# Fitting a nanobody to a charged face of helices and strands

How does a binder grip a surface where arginines and lysines lie among aromatic rings, aliphatic side chains and exposed backbone? Covering nonpolar groups is generally favorable, but charged and polar groups that lose their water need new partners. This site on a large polyvalent protein-associated domain-containing protein from the Microgenomates group poses that problem.

Target sequence, possibly a single domain: MAKGKRKSKFDKARDKAHRFYFNKWRGNEKTTPAFGQKIRVTRSGWNHLINPYHKRTKVEQARRFEVLPLARKLLEEAQTFQEHRKDNFGHYFAFVGYVGGRKIKVVVRSKTFHGQKFFFSVMIVL

Starting nanobody: DVQLVESGGGLVNPGGSLRLSCAASGRTFSTYDMGWFRQAPGKEREFVVAIGWDGRTLDAVSLEGRFTISRDNAKNTVYLQINSLRPEDTAVYYCASALGQDLFFASTAGYLDYWGQGTLVTVSS

Residues are numbered sequentially along each chain, without an antibody numbering scheme. All structures and outcomes here come from computer prediction, and none from experiment. Each round makes replacements in the parent, the best design so far.

At the start, the binder's CDR2 loop and nearby framework meet the target strand around Arg85, with binder Asp59 and Val61 making backbone hydrogen bonds. CDR3 reaches across the remaining strands, helices and loops of the site.

## CDR3 and the helical side

What follows from T57G with Y111G? Binder Thr57 only grazes target Lys86 and Asp87. Binder Tyr111 rests against target Met123, Ile124 and Leu126, hydrogen-bonds to the Ile124 backbone, and bonds through its own backbone to target Arg56.

Predicted binding is reduced, and the starting design remains the parent. No reliable pose emerges. Losing the tyrosine's contacts is a plausible cause, although two new glycines could also loosen the loops.

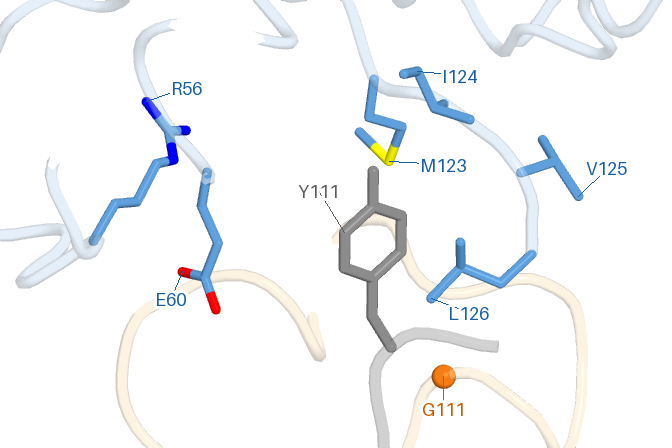
Y111G near target Arg56, Met123, Ile124 and Leu126, with the old side chain gray, the new one orange and target residues blue. These views use one predicted model apiece and draw its polar contacts as dashes; the discussion ignores those that don't recur across predictions.

What does one extra methylene do in D102E? Binder Asp102 hydrogen-bonds to target His48.

The replacement is predicted to boost binding and joins the parent. Glu102 forms salt bridges with target Arg56 and Arg64, suggesting that longer reach brings enough attraction to outweigh the like charge of nearby target Glu60. The pose also shifts: binder Trp53 gains target Tyr53, while binder Phe104 leaves target Tyr92 and Phe120.

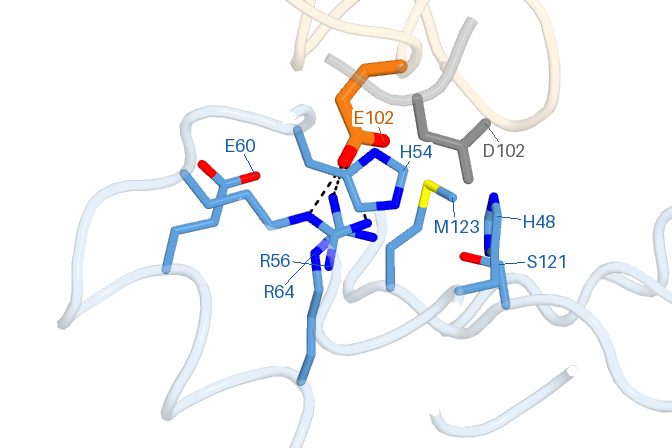
D102E among target His48, Arg56, Glu60 and Arg64.

How do G100W and Y111W fare together? Binder Gly100 brushes target Tyr53 and His54. Binder Tyr111 now lies against target Glu60 as well as Met123, Ile124 and Leu126, still bonded to the Ile124 backbone.

The pair ranks far lower and is dropped. Two bulky indoles may be hard to accommodate, but without a dependable pose the trouble cannot be located.

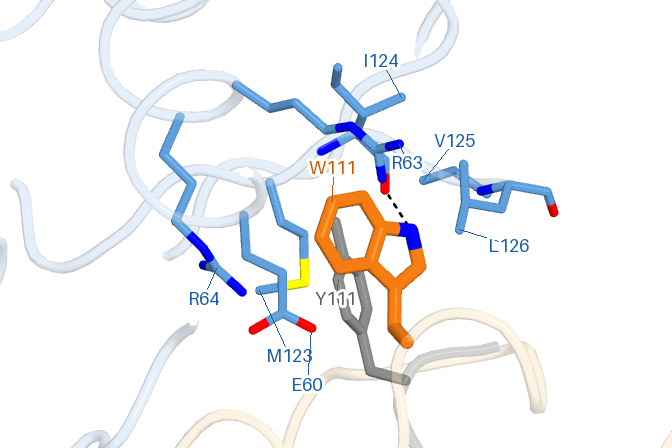
Y111W beside target Glu60, Met123, Ile124 and Leu126.

What about R56V with Y111A? Binder Arg56 forms a salt bridge with target Asp87 and touches target Phe89, while binder Tyr111 holds the patch around target Met123.

This variant underperforms in silico, so the parent stands. In a shifted pose, Val56 meets target Arg85 and Asp87, and Ala111 has no lasting contact. A methyl group seems too small to stand in for tyrosine, though the lost salt bridge may matter too.

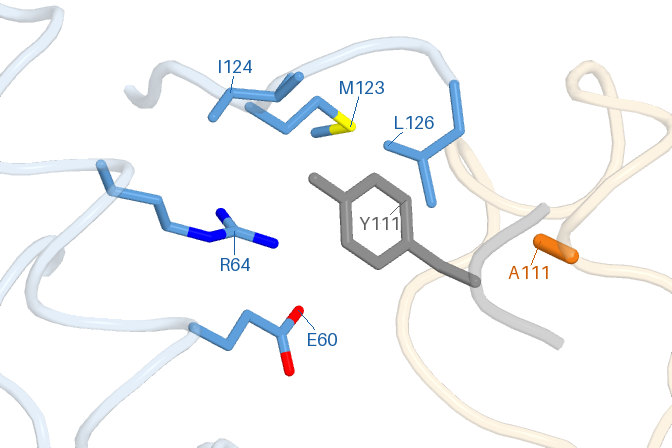
Y111A near target Glu60, Met123, Ile124 and Leu126.

## The strands and their edges

How does the interface respond to L58V with F105N? Binder Leu58 contacts target Arg85, Lys86, Asp87 and Tyr92, and binder Phe105 lies against target Tyr92 and Phe120.

The calculation strongly disfavors the pair, which is discarded. The binder's placement becomes uncertain. Both replacements remove nonpolar surface beside target Tyr92, so either could be responsible.

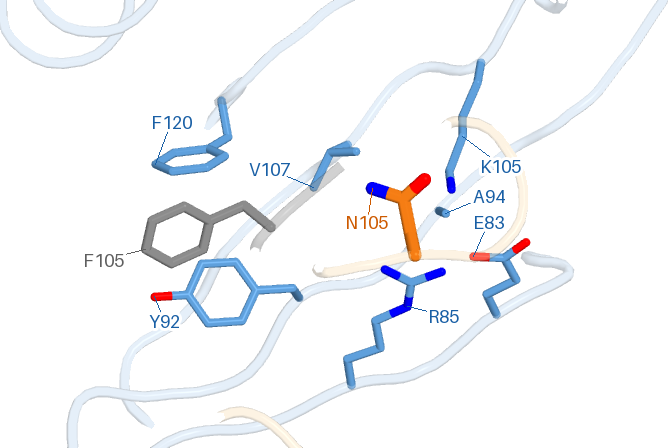
F105N laid onto the parent's pose, near target Arg85, Tyr92 and Phe120.

What comes of A106H with T108I? Both binder residues engage target Lys105, Ala106 through a backbone hydrogen bond and Thr108 through packing.

Predicted binding is greatly reduced, and neither is kept. His106 hydrogen-bonds to target Arg64 and touches target Met123, while Ile108 meets target Val125. These new contacts apparently fail to make up for leaving the lysine.

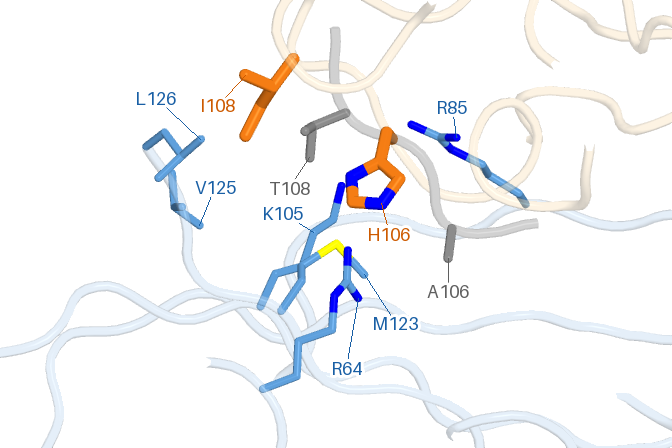
A106H and T108I, with the parent laid onto the new pose, near target Arg64, Lys105, Met123 and Val125.

Where does A106L with S107K land? The backbones of binder Ala106 and Ser107 hydrogen-bond to target Lys105, and that of Ser107 also bonds to target Arg85.

It ranks far below the parent and is set aside. No trustworthy pose is available, but a new lysine could be repelled by these cations, and leucine might crowd the close backbone approach.

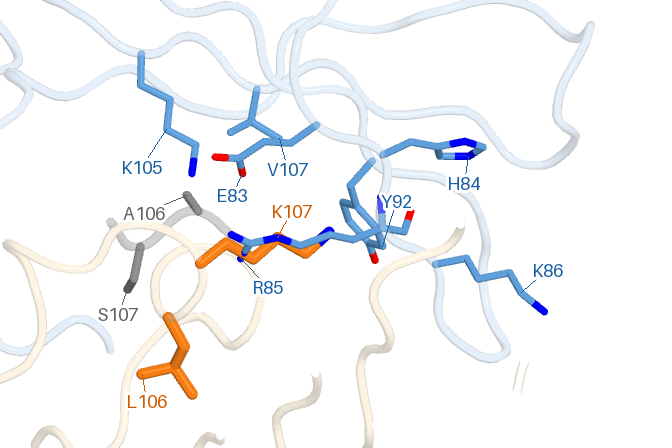
A106L and S107K laid onto the parent's pose, near target Arg85, Tyr92 and Lys105.

What does Y111W do alone? Binder Tyr111 touches target Glu60, Met123, Ile124 and Leu126 and bonds to the Ile124 backbone.

The replacement is predicted to diminish binding, so tyrosine stays. Trp111 preserves the hydrogen bond and most contacts but no longer packs against target Ile124. The patch appears to prefer tyrosine's shape to a larger ring system.

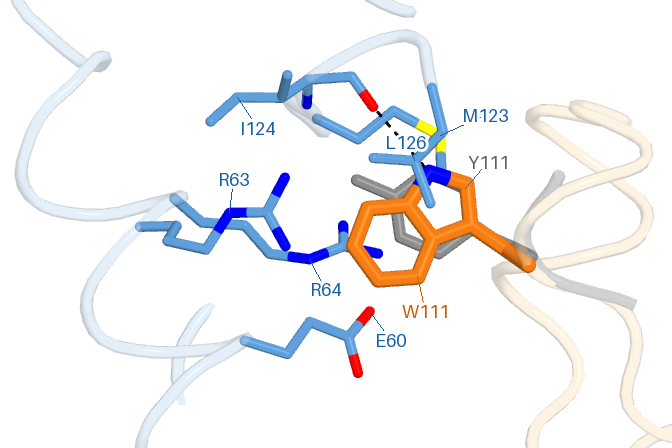
Y111W with target Glu60, Met123, Ile124 and Leu126.

How do D59W and F104I compare with the parent? Binder Asp59 pairs backbone to backbone with target Lys86, and binder Phe104 now lacks a stable partner.

The calculation favors this pair, and both are carried forward. Trp59 retains the backbone bond and adds packing against target Lys86 and Asp87, while Ile104 has no persistent contact at this stage. The added surface, or the removal of an acid near target Asp87, could explain the gain, but the round does not separate the two replacements.

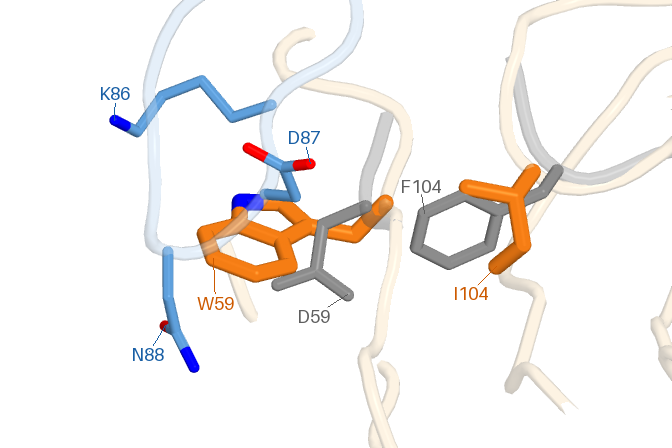
D59W and F104I, shown with target Lys86, Asp87 and Asn88.

What happens when R56L accompanies Y111W in this new parent? Binder Arg56 leans on target Phe89. Binder Tyr111 contacts target Glu60, Met123 and Leu126 and bonds to the Ile124 backbone.

The variant underperforms by a wide margin in silico and is dropped. It has no convincing pose. Since Y111W alone cost less in the previous parent, Leu56 or the changed background may add to the penalty.

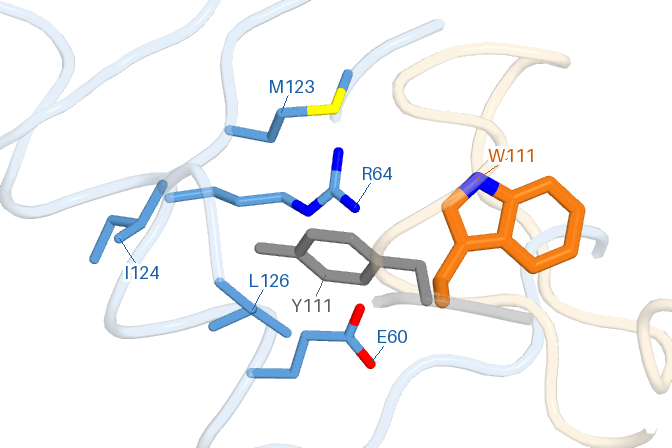
Y111W laid onto the parent's pose, beside target Glu60, Met123, Ile124 and Leu126.

## The rim around target Tyr53

What is the effect of G100W by itself? Binder Gly100 makes only glancing contact with target Tyr53.

The design ranks lower, and the parent keeps its glycine. Trp100 finds no steady partner, and among several rearrangements, binder Glu102 loses its salt bridge to target Arg64. The indole probably disturbs the loop while contributing little itself.

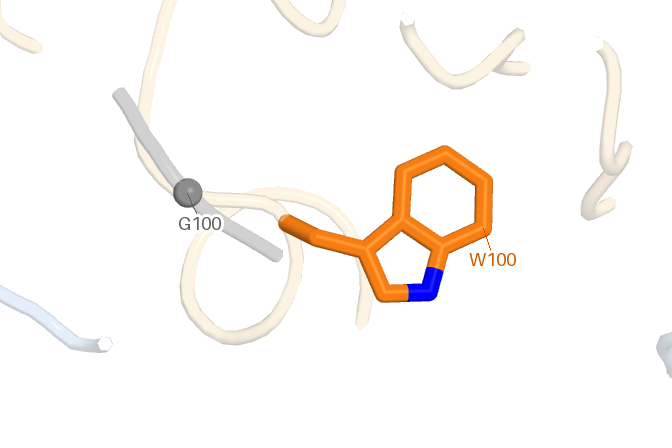
G100W, with the parent laid onto the new pose and no target residue close enough to draw.

How does Q101G with F105Q turn out? Binder Gln101 rests on target Tyr53, and binder Phe105 on target Tyr92 and Phe120.

Predicted binding is improved, making this the parent. Gly101 just skims target Tyr53 and His54, Gln105 hydrogen-bonds to target Arg64, and binder Glu102 gains contact with target His54. The amide offers arginine an oxygen acceptor, and glycine may let the loop settle, though their shares are unknown.

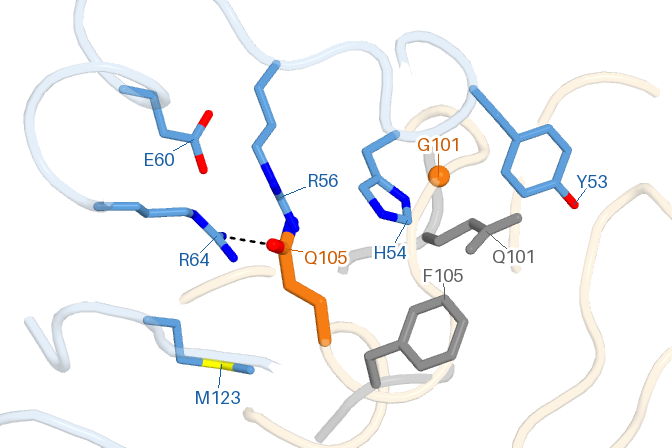
Q101G and F105Q, with the parent laid onto the new pose, near target Tyr53, His54 and Arg64.

What do L99R and G100Q bring? Binder Leu99 sits against target Lys55, while binder Gly100 lightly touches target Tyr53, His54 and Lys55.

The pair outperforms the parent in silico and is adopted. Arg99 has no consistent contact, but Gln100 takes over the packing against target Lys55 and hydrogen-bonds to the target Tyr53 backbone. A flexible amide may fit where tryptophan did not, although a contribution from Arg99 cannot be excluded.

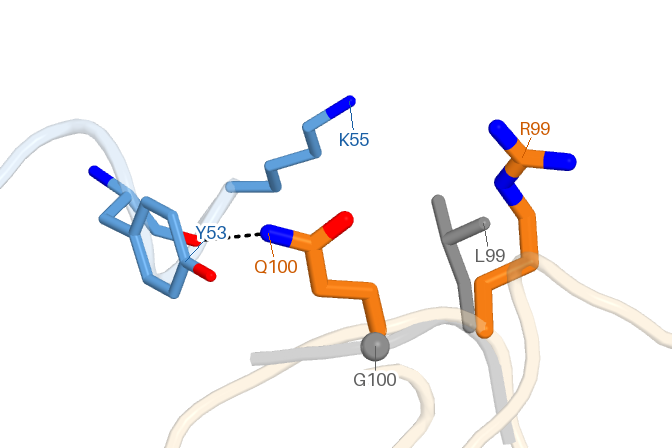
L99R and G100Q beside target Tyr53 and Lys55.

What changes with W53S? Binder Trp53 packs against target Tyr53.

Predicted binding is essentially unchanged, and the parent is retained. Ser53 scarcely reaches the tyrosine, which suggests that this aromatic contact contributes little.

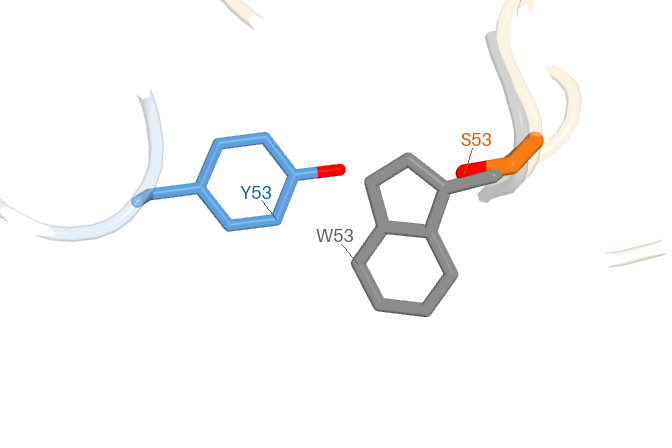
W53S next to target Tyr53.

## Between the strands and helices

How do T57H and T108V perform? Binder Thr57 grazes target Lys86 and Asp87, and binder Thr108 hydrogen-bonds to target Lys105.

They are disfavored by the calculation and left behind. His57 remains peripheral, while Val108 touches target Lys105 and Met123 without the hydrogen bond. Binder Gln100 also loses its bond to the target backbone. Valine resembles threonine in shape, so the missing hydroxyl is a reasonable suspect, though it is not tested alone.

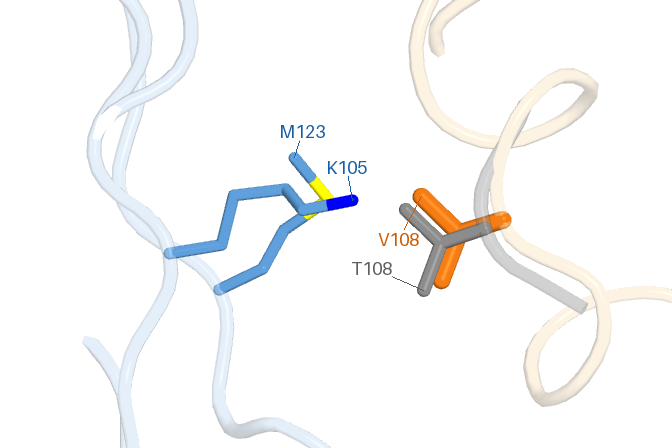
T108V beside target Lys105 and Met123.

What results from Q105W with T108W? Binder Gln105 and Thr108 hydrogen-bond to target Arg64 and Lys105, respectively.

The pair is predicted to diminish binding and is not kept. In a shifted pose, Trp105 contacts target Tyr53, Arg56, Arg64 and Met123, and Trp108 spreads over target residues including Arg85, Tyr92 and Val107. Both original hydrogen bonds disappear, as do the contacts of binder Gln100. Broad packing seems a poor trade for these polar interactions.

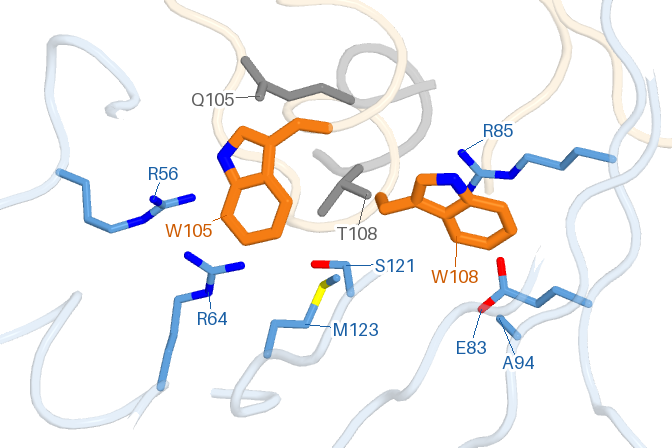
Q105W and T108W, with the parent laid onto the new pose, near target Arg56, Arg64, Arg85 and Met123.

Where does L58K with E102Q rank? Binder Leu58 lies against target Arg85 and Tyr92. Binder Glu102 forms salt bridges with target Arg56 and Arg64, bonds to target Ser121 and touches target His48 and His54.

It ranks far lower, leaving the parent in place. No pose can be assigned with confidence. Glutamine cannot form salt bridges, and lysine puts a positive charge near target Arg85, so both may hurt.

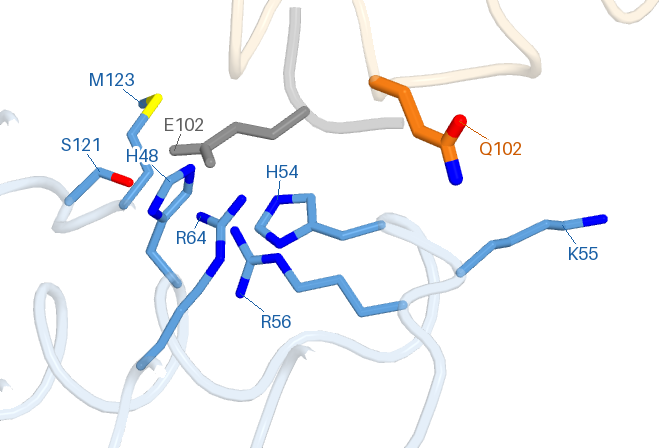
E102Q laid onto the parent's pose, among target His48, His54, Arg56, Arg64 and Ser121.

And what of L58E with I104M? Binder Leu58 and Ile104 both now contact target Arg85 and Tyr92, with Ile104 also reaching target Val107.

Predicted binding is reduced, and the parent stays. Glu58 keeps leucine's partners and gains a salt bridge to target Arg85, but sits near the like charge of target Asp87. Met104 has no stable contact, and the shifted pose costs binder Gln100 its interactions. Repulsion and lost contacts probably outweigh the new ion pair.

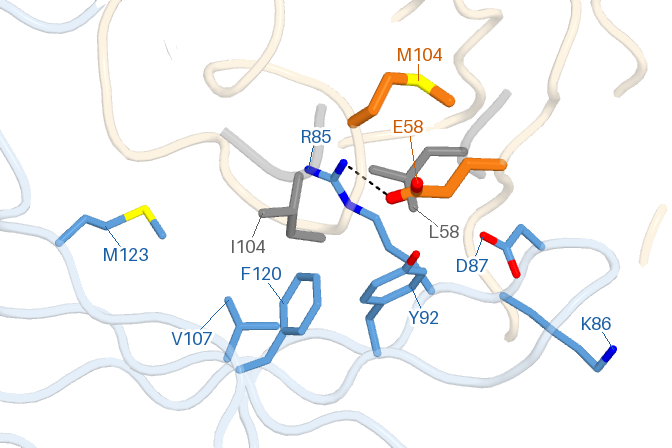
L58E and I104M near target Arg85, Asp87, Tyr92 and Val107.

## The whole interface

The best design combines D59W, L99R, G100Q, Q101G, D102E, F104I and F105Q. It ranks far above the start, with a confidently predicted interface.

Its sequence: DVQLVESGGGLVNPGGSLRLSCAASGRTFSTYDMGWFRQAPGKEREFVVAIGWDGRTLWAVSLEGRFTISRDNAKNTVYLQINSLRPEDTAVYYCASARQGELIQASTAGYLDYWGQGTLVTVSS

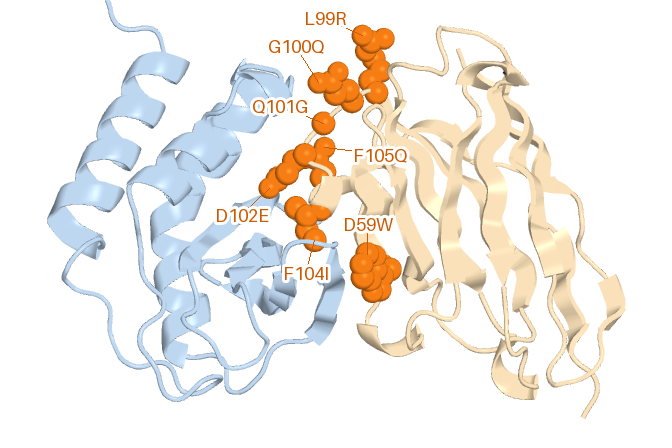
The final complex, with the target pale blue, the binder pale orange and side chains that differ from the start as orange spheres.

On the helical side, the predictions favor polar groups with sufficient reach. The clearest case is glutamate at binder position 102, between target Arg56 and Arg64. Paired replacements also support glutamine at 100 for the target Tyr53 backbone and at 105 for target Arg64, with glycine at 101.

Along the strands, they favor tyrosine at binder position 111, covering the patch around target Met123 and bonding to the Ile124 backbone. Less directly, they support threonine at 108 for target Lys105, leucine at 58 and isoleucine at 104 against target Arg85 and Tyr92, and tryptophan at 59, which joins binder Val61 in pairing with the target backbone. Binder position 53 accepts serine about as well as tryptophan.

The calculations argue against tryptophan at binder positions 100 and 111. With the caution due to paired changes, they also discourage shrinking 111, neutralizing 102, charging 58, enlarging 106 and 107, or giving up the hydroxyl at 108 for more nonpolar bulk.